Researcher: The target is an HNH domain-containing protein from Segatella copri: MGNSIKVNQKELISLWNKAKKVEGKPPAIWRKDIAGAWIRYDQYGKRTPYGWEVSYIRPLSKGGNRDFDNLQLLHWRNNKYKGEDYPVCRTCVSSDGNVNIEKIRIWQIE

The starting nanobody, numbered sequentially like the target, is: QVQLVESGGGLVQAEGSLRLSCLVSGDIYGLAAMGWYRQAPGKQREFVARIGIYDRKKYADSVRGRFTISKDNSKKTLYLQMGSLQPEDTAVYYCRLNSEKPYWGQGTQVTVSS

This is the structural model for those sequences.
Amino acid sequence: MGNSIKVNQKELISLWNKAKKVEGKPPAIWRKDIAGAWIRYDQYGKRTPYGWEVSYIRPLSKGGNRDFDNLQLLHWRNNKYKGEDYPVCRTCVSSDGNVNIEKIRIWQIE
Amino acid sequence: QVQLVESGGGLVQAEGSLRLSCLVSGDIYGLAAMGWYRQAPGKQREFVARIGIYDRKKYADSVRGRFTISKDNSKKTLYLQMGSLQPEDTAVYYCRLNSEKPYWGQGTQVTVSS
């Protein structure tokens, strides 16, 4: 199982709408992932500076299911860096103002 | 320094309600899942409820439908709203924050009388 998964359009829109909004930025275009990395809606599935992917919060290899509530969005580099780590994971991209930066963070998911 | 300070415990009659609070100090808030455990005299500490960084909630079967876990990030505070309390809910309730290791508060006593 890879880190990236495909979801239907309804699920994609629902996930996008749950991502962190940023004051002063159009929320249909710009969001931040849980680690604080900027992502842009039209860069879904692309490995670009603002590209993002969908993955499982709890990986299938560790007993996760395929239900919607086990889906997350992450900047593609954060998704790759997290890999299949759970329930503790690491991310590598955050932000400072309007710029994505390299910053390692450790997360206890749940 | 990570400190977890519980409050809101006390004596309440059966079928009553209480709201527990856990104030988190330090930089760790928001980086880890948080939850509530309880320990009655002579028993092992048992899971009550937890909330993850994606706001996914889990409850022990014995409290499902009666207790609600929540948090207020602006106040760095975790809550447990306890309703329909019964004598078997009597215990010391502990706040837990689980990062690279678990952090615990000192506990707050909840006593439910008939």

Modeller: Every structure and binding effect here is computed by a structure prediction model, and none is measured.

Researcher: The first round makes Gly52→Val and Tyr54→Ile in the binder's CDR2. What do the original residues touch?

Modeller: Gly52 grazes target Ile109 and Glu110, while Tyr54 rests against target Ile34, Ile57, Gln72 and Ile109 and hydrogen-bonds to Gln72. The variant is predicted to bind far more weakly, with no reliable placement. Isoleucine lacks tyrosine's hydroxyl and valine may crowd the loop, but their effects cannot be separated.

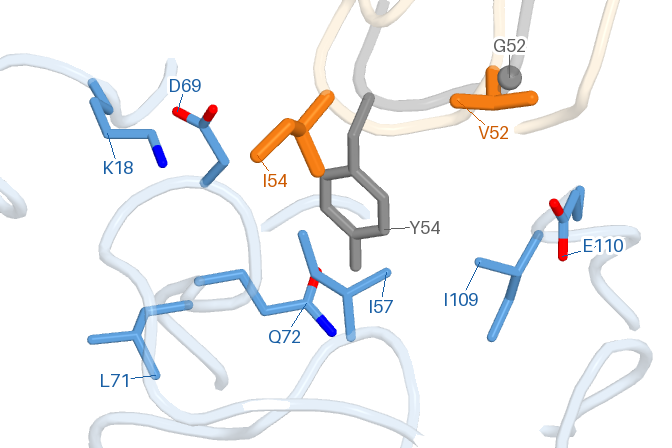
Gly52→Val and Tyr54→Ile near target Ile57, Gln72, Ile109 and Glu110, with old side chains gray, new ones orange and target residues blue. Dashes in these pictures mark polar contacts in a single prediction; the text follows the consensus of the predictions, so the two can differ.

Researcher: What about Ile53→Phe, between those positions?

Modeller: Ile53 lies against target Trp107 and Ile109, forming a backbone hydrogen bond with the latter. Phenylalanine is predicted to be strongly deleterious. The binding geometry becomes uncertain, perhaps because the ring is too bulky where the backbones meet.

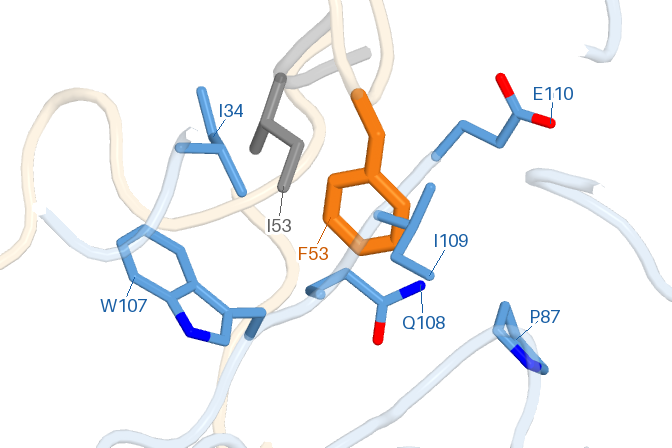
Ile53→Phe near target Trp107 and Ile109, with the variant overlaid on the earlier pose.

Researcher: And Arg56→Gln, also in CDR2?

Modeller: Arg56 touches target Ile57, hydrogen-bonds to Asn70 and the backbone of Asp69, and forms a salt bridge with Glu110. Glutamine gives a poorer predicted binder, with no dependable pose. It can hydrogen-bond, but probably misses arginine's reach and charge.

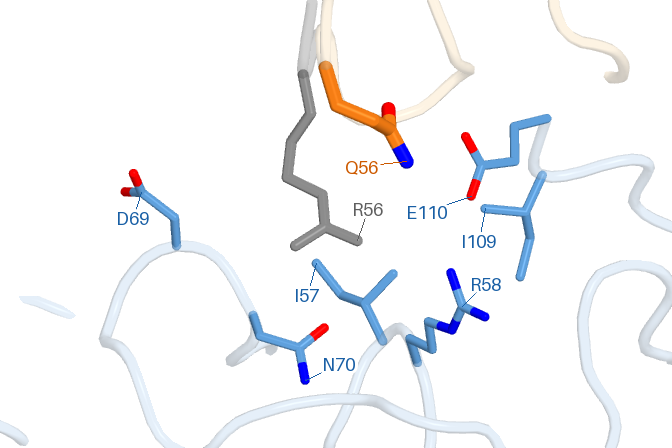
Arg56→Gln beside target Ile57, Asp69, Asn70 and Glu110.

Researcher: How do Arg50→His in CDR2 and Ser99→Asn in CDR3 fare together?

Modeller: Arg50 leans on target Glu110, and Ser99 just brushes target Gln108. The pair is predicted to be neutral. His50 keeps the Glu110 contact, and Asn99 hydrogen-bonds to the backbone of target Ile106. Either both changes matter little or they offset each other, so the template, our best design so far, remains the starting sequence.

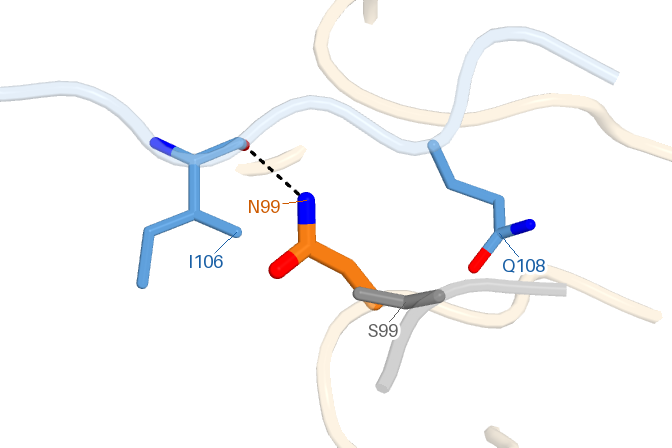
Ser99→Asn beside target Ile106 and Gln108.

Researcher: What does Arg56→Phe do?

Modeller: It replaces the arginine that links target Asp69, Asn70 and Glu110, and it is inferior by the score. No clear pose emerges. A nonpolar ring offers neither hydrogen-bond donors nor charge, which likely suits this acidic patch poorly.

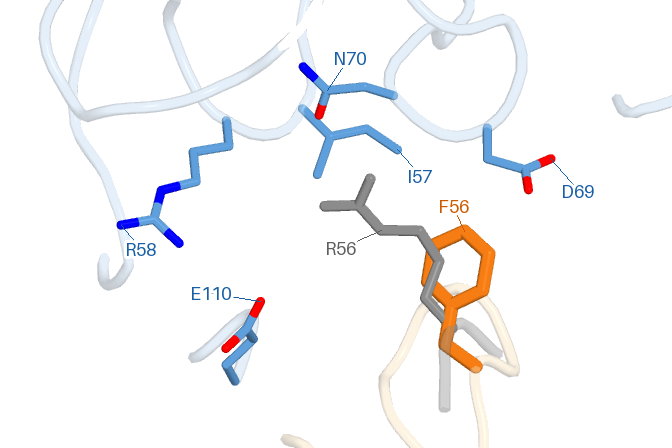
Arg56→Phe near target Asp69, Asn70 and Glu110.

Researcher: Next is Tyr54→Gly.

Modeller: That removes the side chain contacting three target isoleucines and Gln72. The change is predicted to be very harmful, and the binder's position is unresolved. Lost hydrophobic contact and a floppier loop could both contribute.

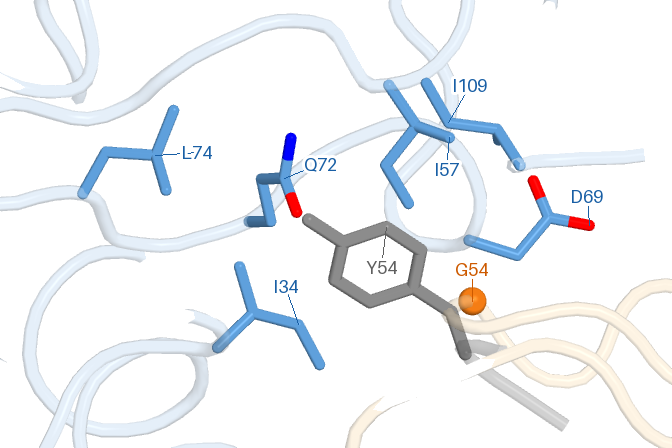
Tyr54→Gly among target Ile34, Ile57, Gln72 and Ile109.

Researcher: How does Ile53→Tyr compare with the template?

Modeller: Here the isoleucine against target Trp107 and Ile109 gives way to a ring with a hydroxyl. The variant is predicted to bind more weakly and has no trustworthy pose. Together with phenylalanine, this suggests too little room for an aromatic ring.

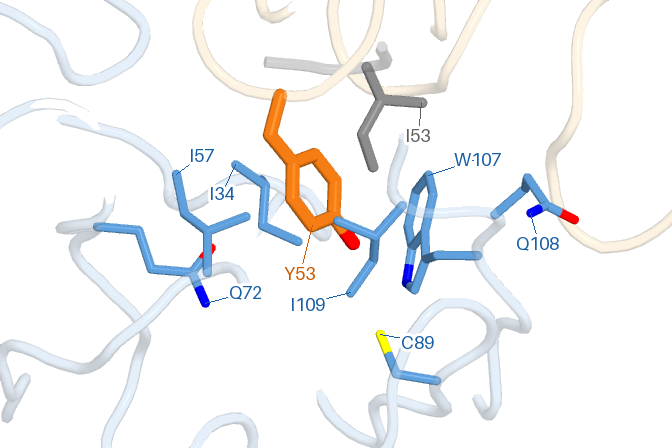
Ile53→Tyr near target Ile34, Trp107 and Ile109.

Researcher: Suppose Ala32→Ser in CDR1 comes with Ile53→Ser.

Modeller: Ala32 sits against target Gln108, and Ile53 against Trp107 and Ile109. Together the changes are predicted to be harmless, though no improvement. Ser32 only skims Trp107 and Gln108. Ser53 keeps the backbone pairing with Ile109 and adds hydrogen bonds to Trp107 and the backbones of Gln108 and Ile109, while binder Arg50 gains a salt bridge to Glu110. These polar contacts may make up for lost hydrophobic surface.

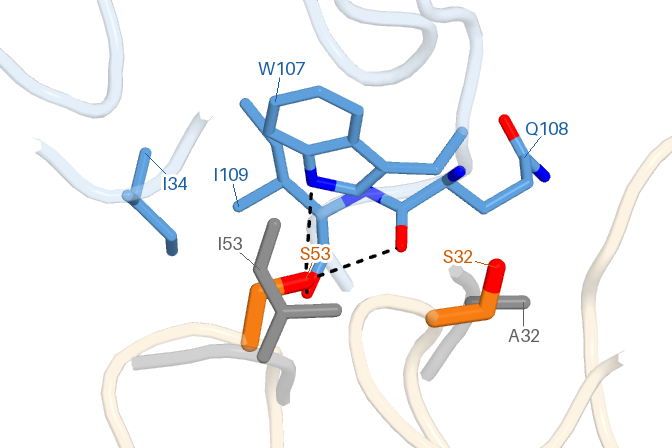
Ala32→Ser and Ile53→Ser beside target Trp107, Gln108 and Ile109.

Researcher: What happens with Arg56→Val?

Modeller: Arginine's ties to target Ile57, Asp69, Asn70 and Glu110 are at stake. Valine makes a much poorer predicted binder, which cannot be placed with confidence. A short nonpolar side chain presumably cannot span those partners.

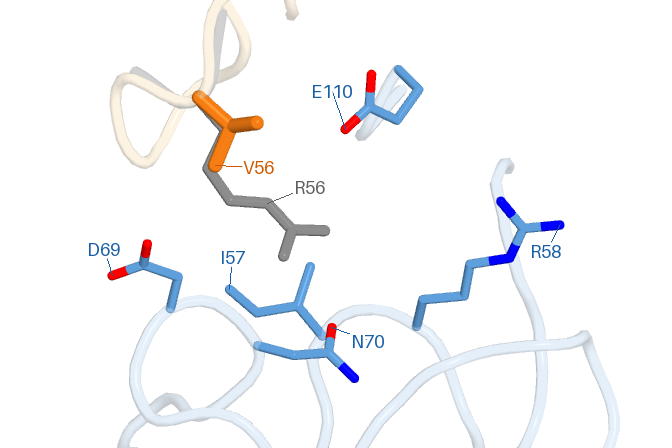
Arg56→Val near target Ile57, Asp69, Asn70 and Glu110.

Researcher: And Tyr54→Met?

Modeller: Tyr54 supplies both contact with the target's isoleucines and a hydrogen bond to Gln72. Methionine is far inferior by the score, leaving the pose in doubt. Hydrophobicity alone seems insufficient, so the flat ring, its hydroxyl or both probably matter.

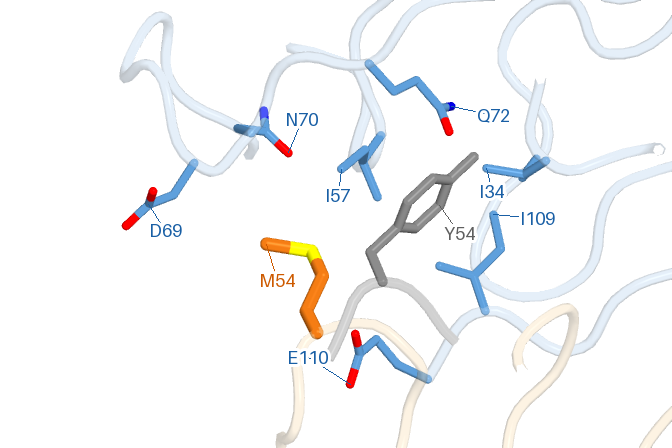
Tyr54→Met among target Ile34, Ile57, Gln72 and Ile109.

Researcher: What is the result of Arg50→Tyr?

Modeller: In the template, Arg50 rests on target Glu110. The prediction is for much weaker binding, without a credible pose. Largely uncharged histidine was tolerated alongside Ser99→Asn, so tyrosine's larger ring may matter more than the lost charge.

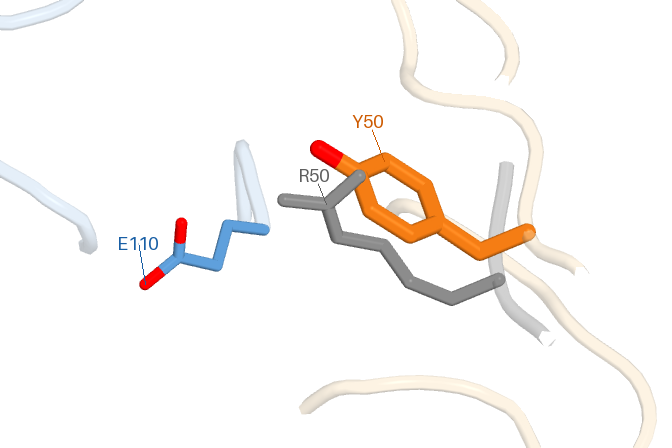
Arg50→Tyr next to target Glu110.

Researcher: Now take Ile53→Val.

Modeller: This trims one carbon from the residue contacting target Trp107 and Ile109. It is predicted to be beneficial and becomes the template. Val53 retains both contacts and the backbone hydrogen bond, and also touches target Ile34. The compact branch may settle better into this hydrophobic patch.

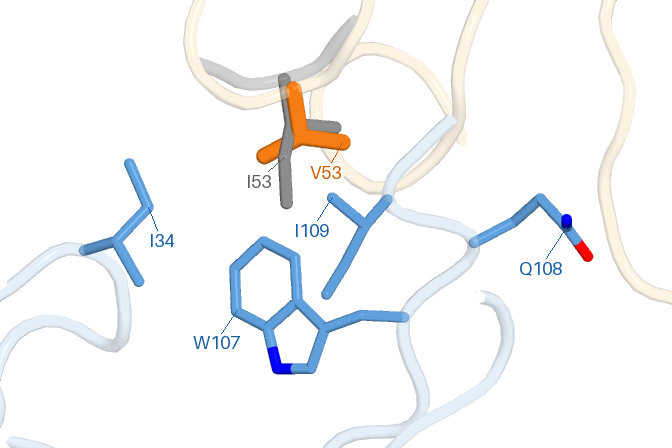
Ile53→Val among target Ile34, Trp107 and Ile109.

Researcher: On that template, what about Gly52→Ala with Ser99→Arg?

Modeller: Both original residues make only glancing contact, Gly52 with target Ile109 and Glu110, and Ser99 with Gln108. The combination is predicted to be severely deleterious, and no reliable pose remains. Both variants replacing Gly52 fare badly, hinting that the loop needs glycine, but each carries a second change.

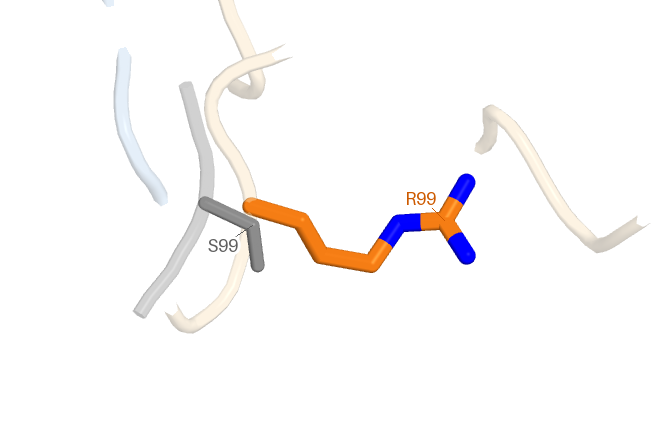
Ser99→Arg, with the variant overlaid on the earlier pose and no target residue close enough to draw.

Researcher: How about Arg56→Thr?

Modeller: Arg56 still lies along target Ile57, Asp69 and Asn70, bonding to the latter two and pairing with Glu110. Threonine is predicted to bind far more weakly, with an uncertain pose. Its hydroxyl apparently cannot stand in for a long, charged side chain.

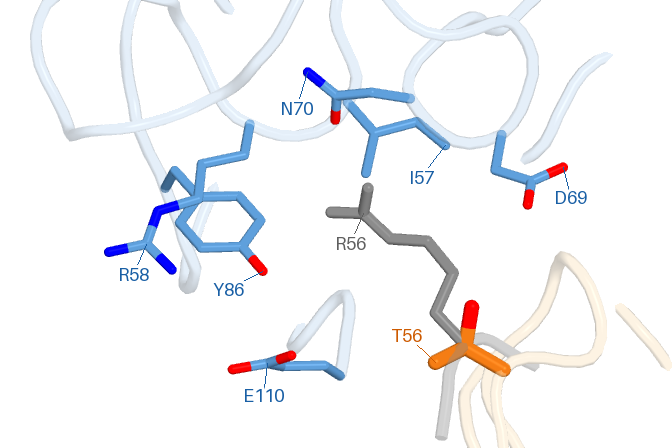
Arg56→Thr near target Ile57, Asp69, Asn70 and Glu110.

Researcher: The next round combines Leu31→Phe in CDR1 with Ser99→Leu.

Modeller: Leu31 contacts target Trp107 and forms a backbone hydrogen bond with Gln108, which Ser99 hardly reaches. The pair is superior by the score, and both changes enter the template. Phe31 keeps leucine's contacts and extends to target Arg105, while Leu99 nestles against Ile106 and Trp107. Covering more of this target strand likely helps, though neither change can be credited alone.

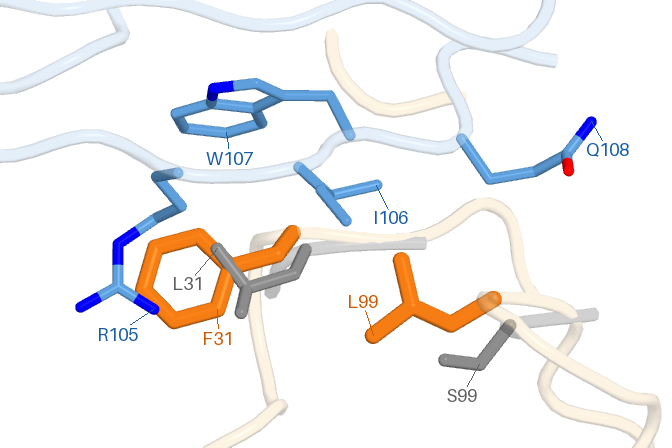
Leu31→Phe and Ser99→Leu along target Arg105, Ile106, Trp107 and Gln108.

Researcher: What does Met34→Leu in the binder's CDR1 do?

Modeller: Met34 has no consistent contact with the target. The change is predicted to bind much more tightly and joins the template. Leu34 makes no consistent contact either, but others shift. Binder Arg50 gains a salt bridge to target Glu110, Arg56 presses against Glu110, and binder Glu100 meets target Ile106. Meanwhile, Tyr54 loses its Ile109 contact and Arg56 its bond to the Asp69 backbone. These exchanges do not clearly explain so large a gain; leucine may support the loops differently from within.

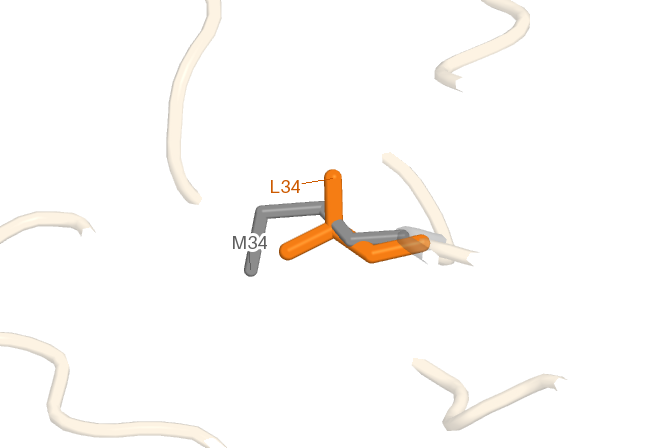
Met34→Leu, with no target residue close enough to draw.

Researcher: And Ala32→Pro with Leu99→Val?

Modeller: Ala32 now only brushes target Gln108, whereas Leu99 covers Ile106, Trp107 and Gln108. This is a far poorer predicted binder. Pro32 takes up contact with Trp107 and a backbone bond to Gln108, while Phe31 loses both, along with its Arg105 contact. Binder Tyr29 moves against target Ala35, Gly36 and Arg105, and Val99 scarcely reaches Ile106. Proline may rearrange CDR1 and valine may be too short, but the blame cannot be divided.

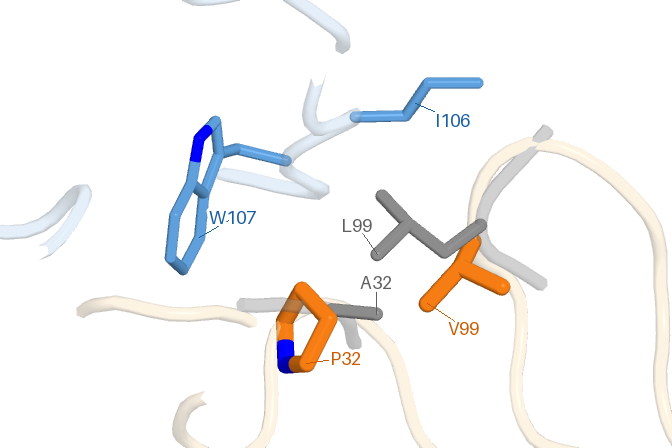
Ala32→Pro and Leu99→Val near target Ile106 and Trp107, with the old binder overlaid on the new pose.

Researcher: What about Ala33→Gln in CDR1 with Val53→Ala?

Modeller: Ala33 forms a backbone hydrogen bond with target Gln108 and touches Glu110, while Val53 contacts target Ile34, Trp107 and Ile109. The changes are predicted to be highly harmful, with no convincing pose. Glutamine may crowd the paired backbones, or alanine may lack both valine's bulk and serine's hydrogen bonding.

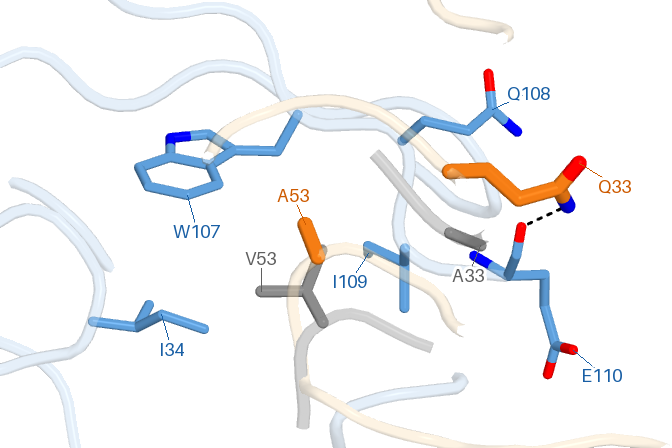
Ala33→Gln and Val53→Ala near target Ile34, Trp107, Gln108, Ile109 and Glu110.

Researcher: Which design is best overall?

Modeller: The one carrying Leu31→Phe, Met34→Leu, Ile53→Val and Ser99→Leu. It is far superior to the start by the score, with a confidently predicted interface: QVQLVESGGGLVQAEGSLRLSCLVSGDIYGFAALGWYRQAPGKQREFVARIGVYDRKKYADSVRGRFTISKDNSKKTLYLQMGSLQPEDTAVYYCRLNLEKPYWGQGTQVTVSS

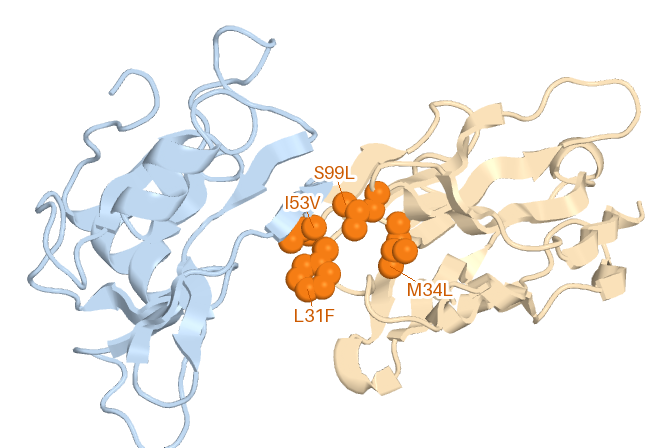
The final complex, with the target pale blue, the binder pale orange and side chains differing from the start as orange spheres.

Researcher: So what does this target want from a binder?

Modeller: The predictions favor backbone pairing with target Gln108 and Ile109 through binder positions 31, 33 and 53, flanked by hydrophobic contact. Phe31 and Leu99 together cover the target strand from Arg105 to Gln108, and compact Val53 fits against target Ile34, Trp107 and Ile109. They also favor Tyr54 for the target's Ile34, Ile57 and Gln72, long, positive Arg56 for Asn70 and Glu110, Arg50 beside Glu110, and leucine behind the interface at binder position 34.

They disfavor aromatic rings at binder position 53, tyrosine at 50, and every replacement tried for Tyr54 or Arg56. Keeping Gly52, Ala32 and Ala33 also looks prudent, although that evidence comes only from paired changes.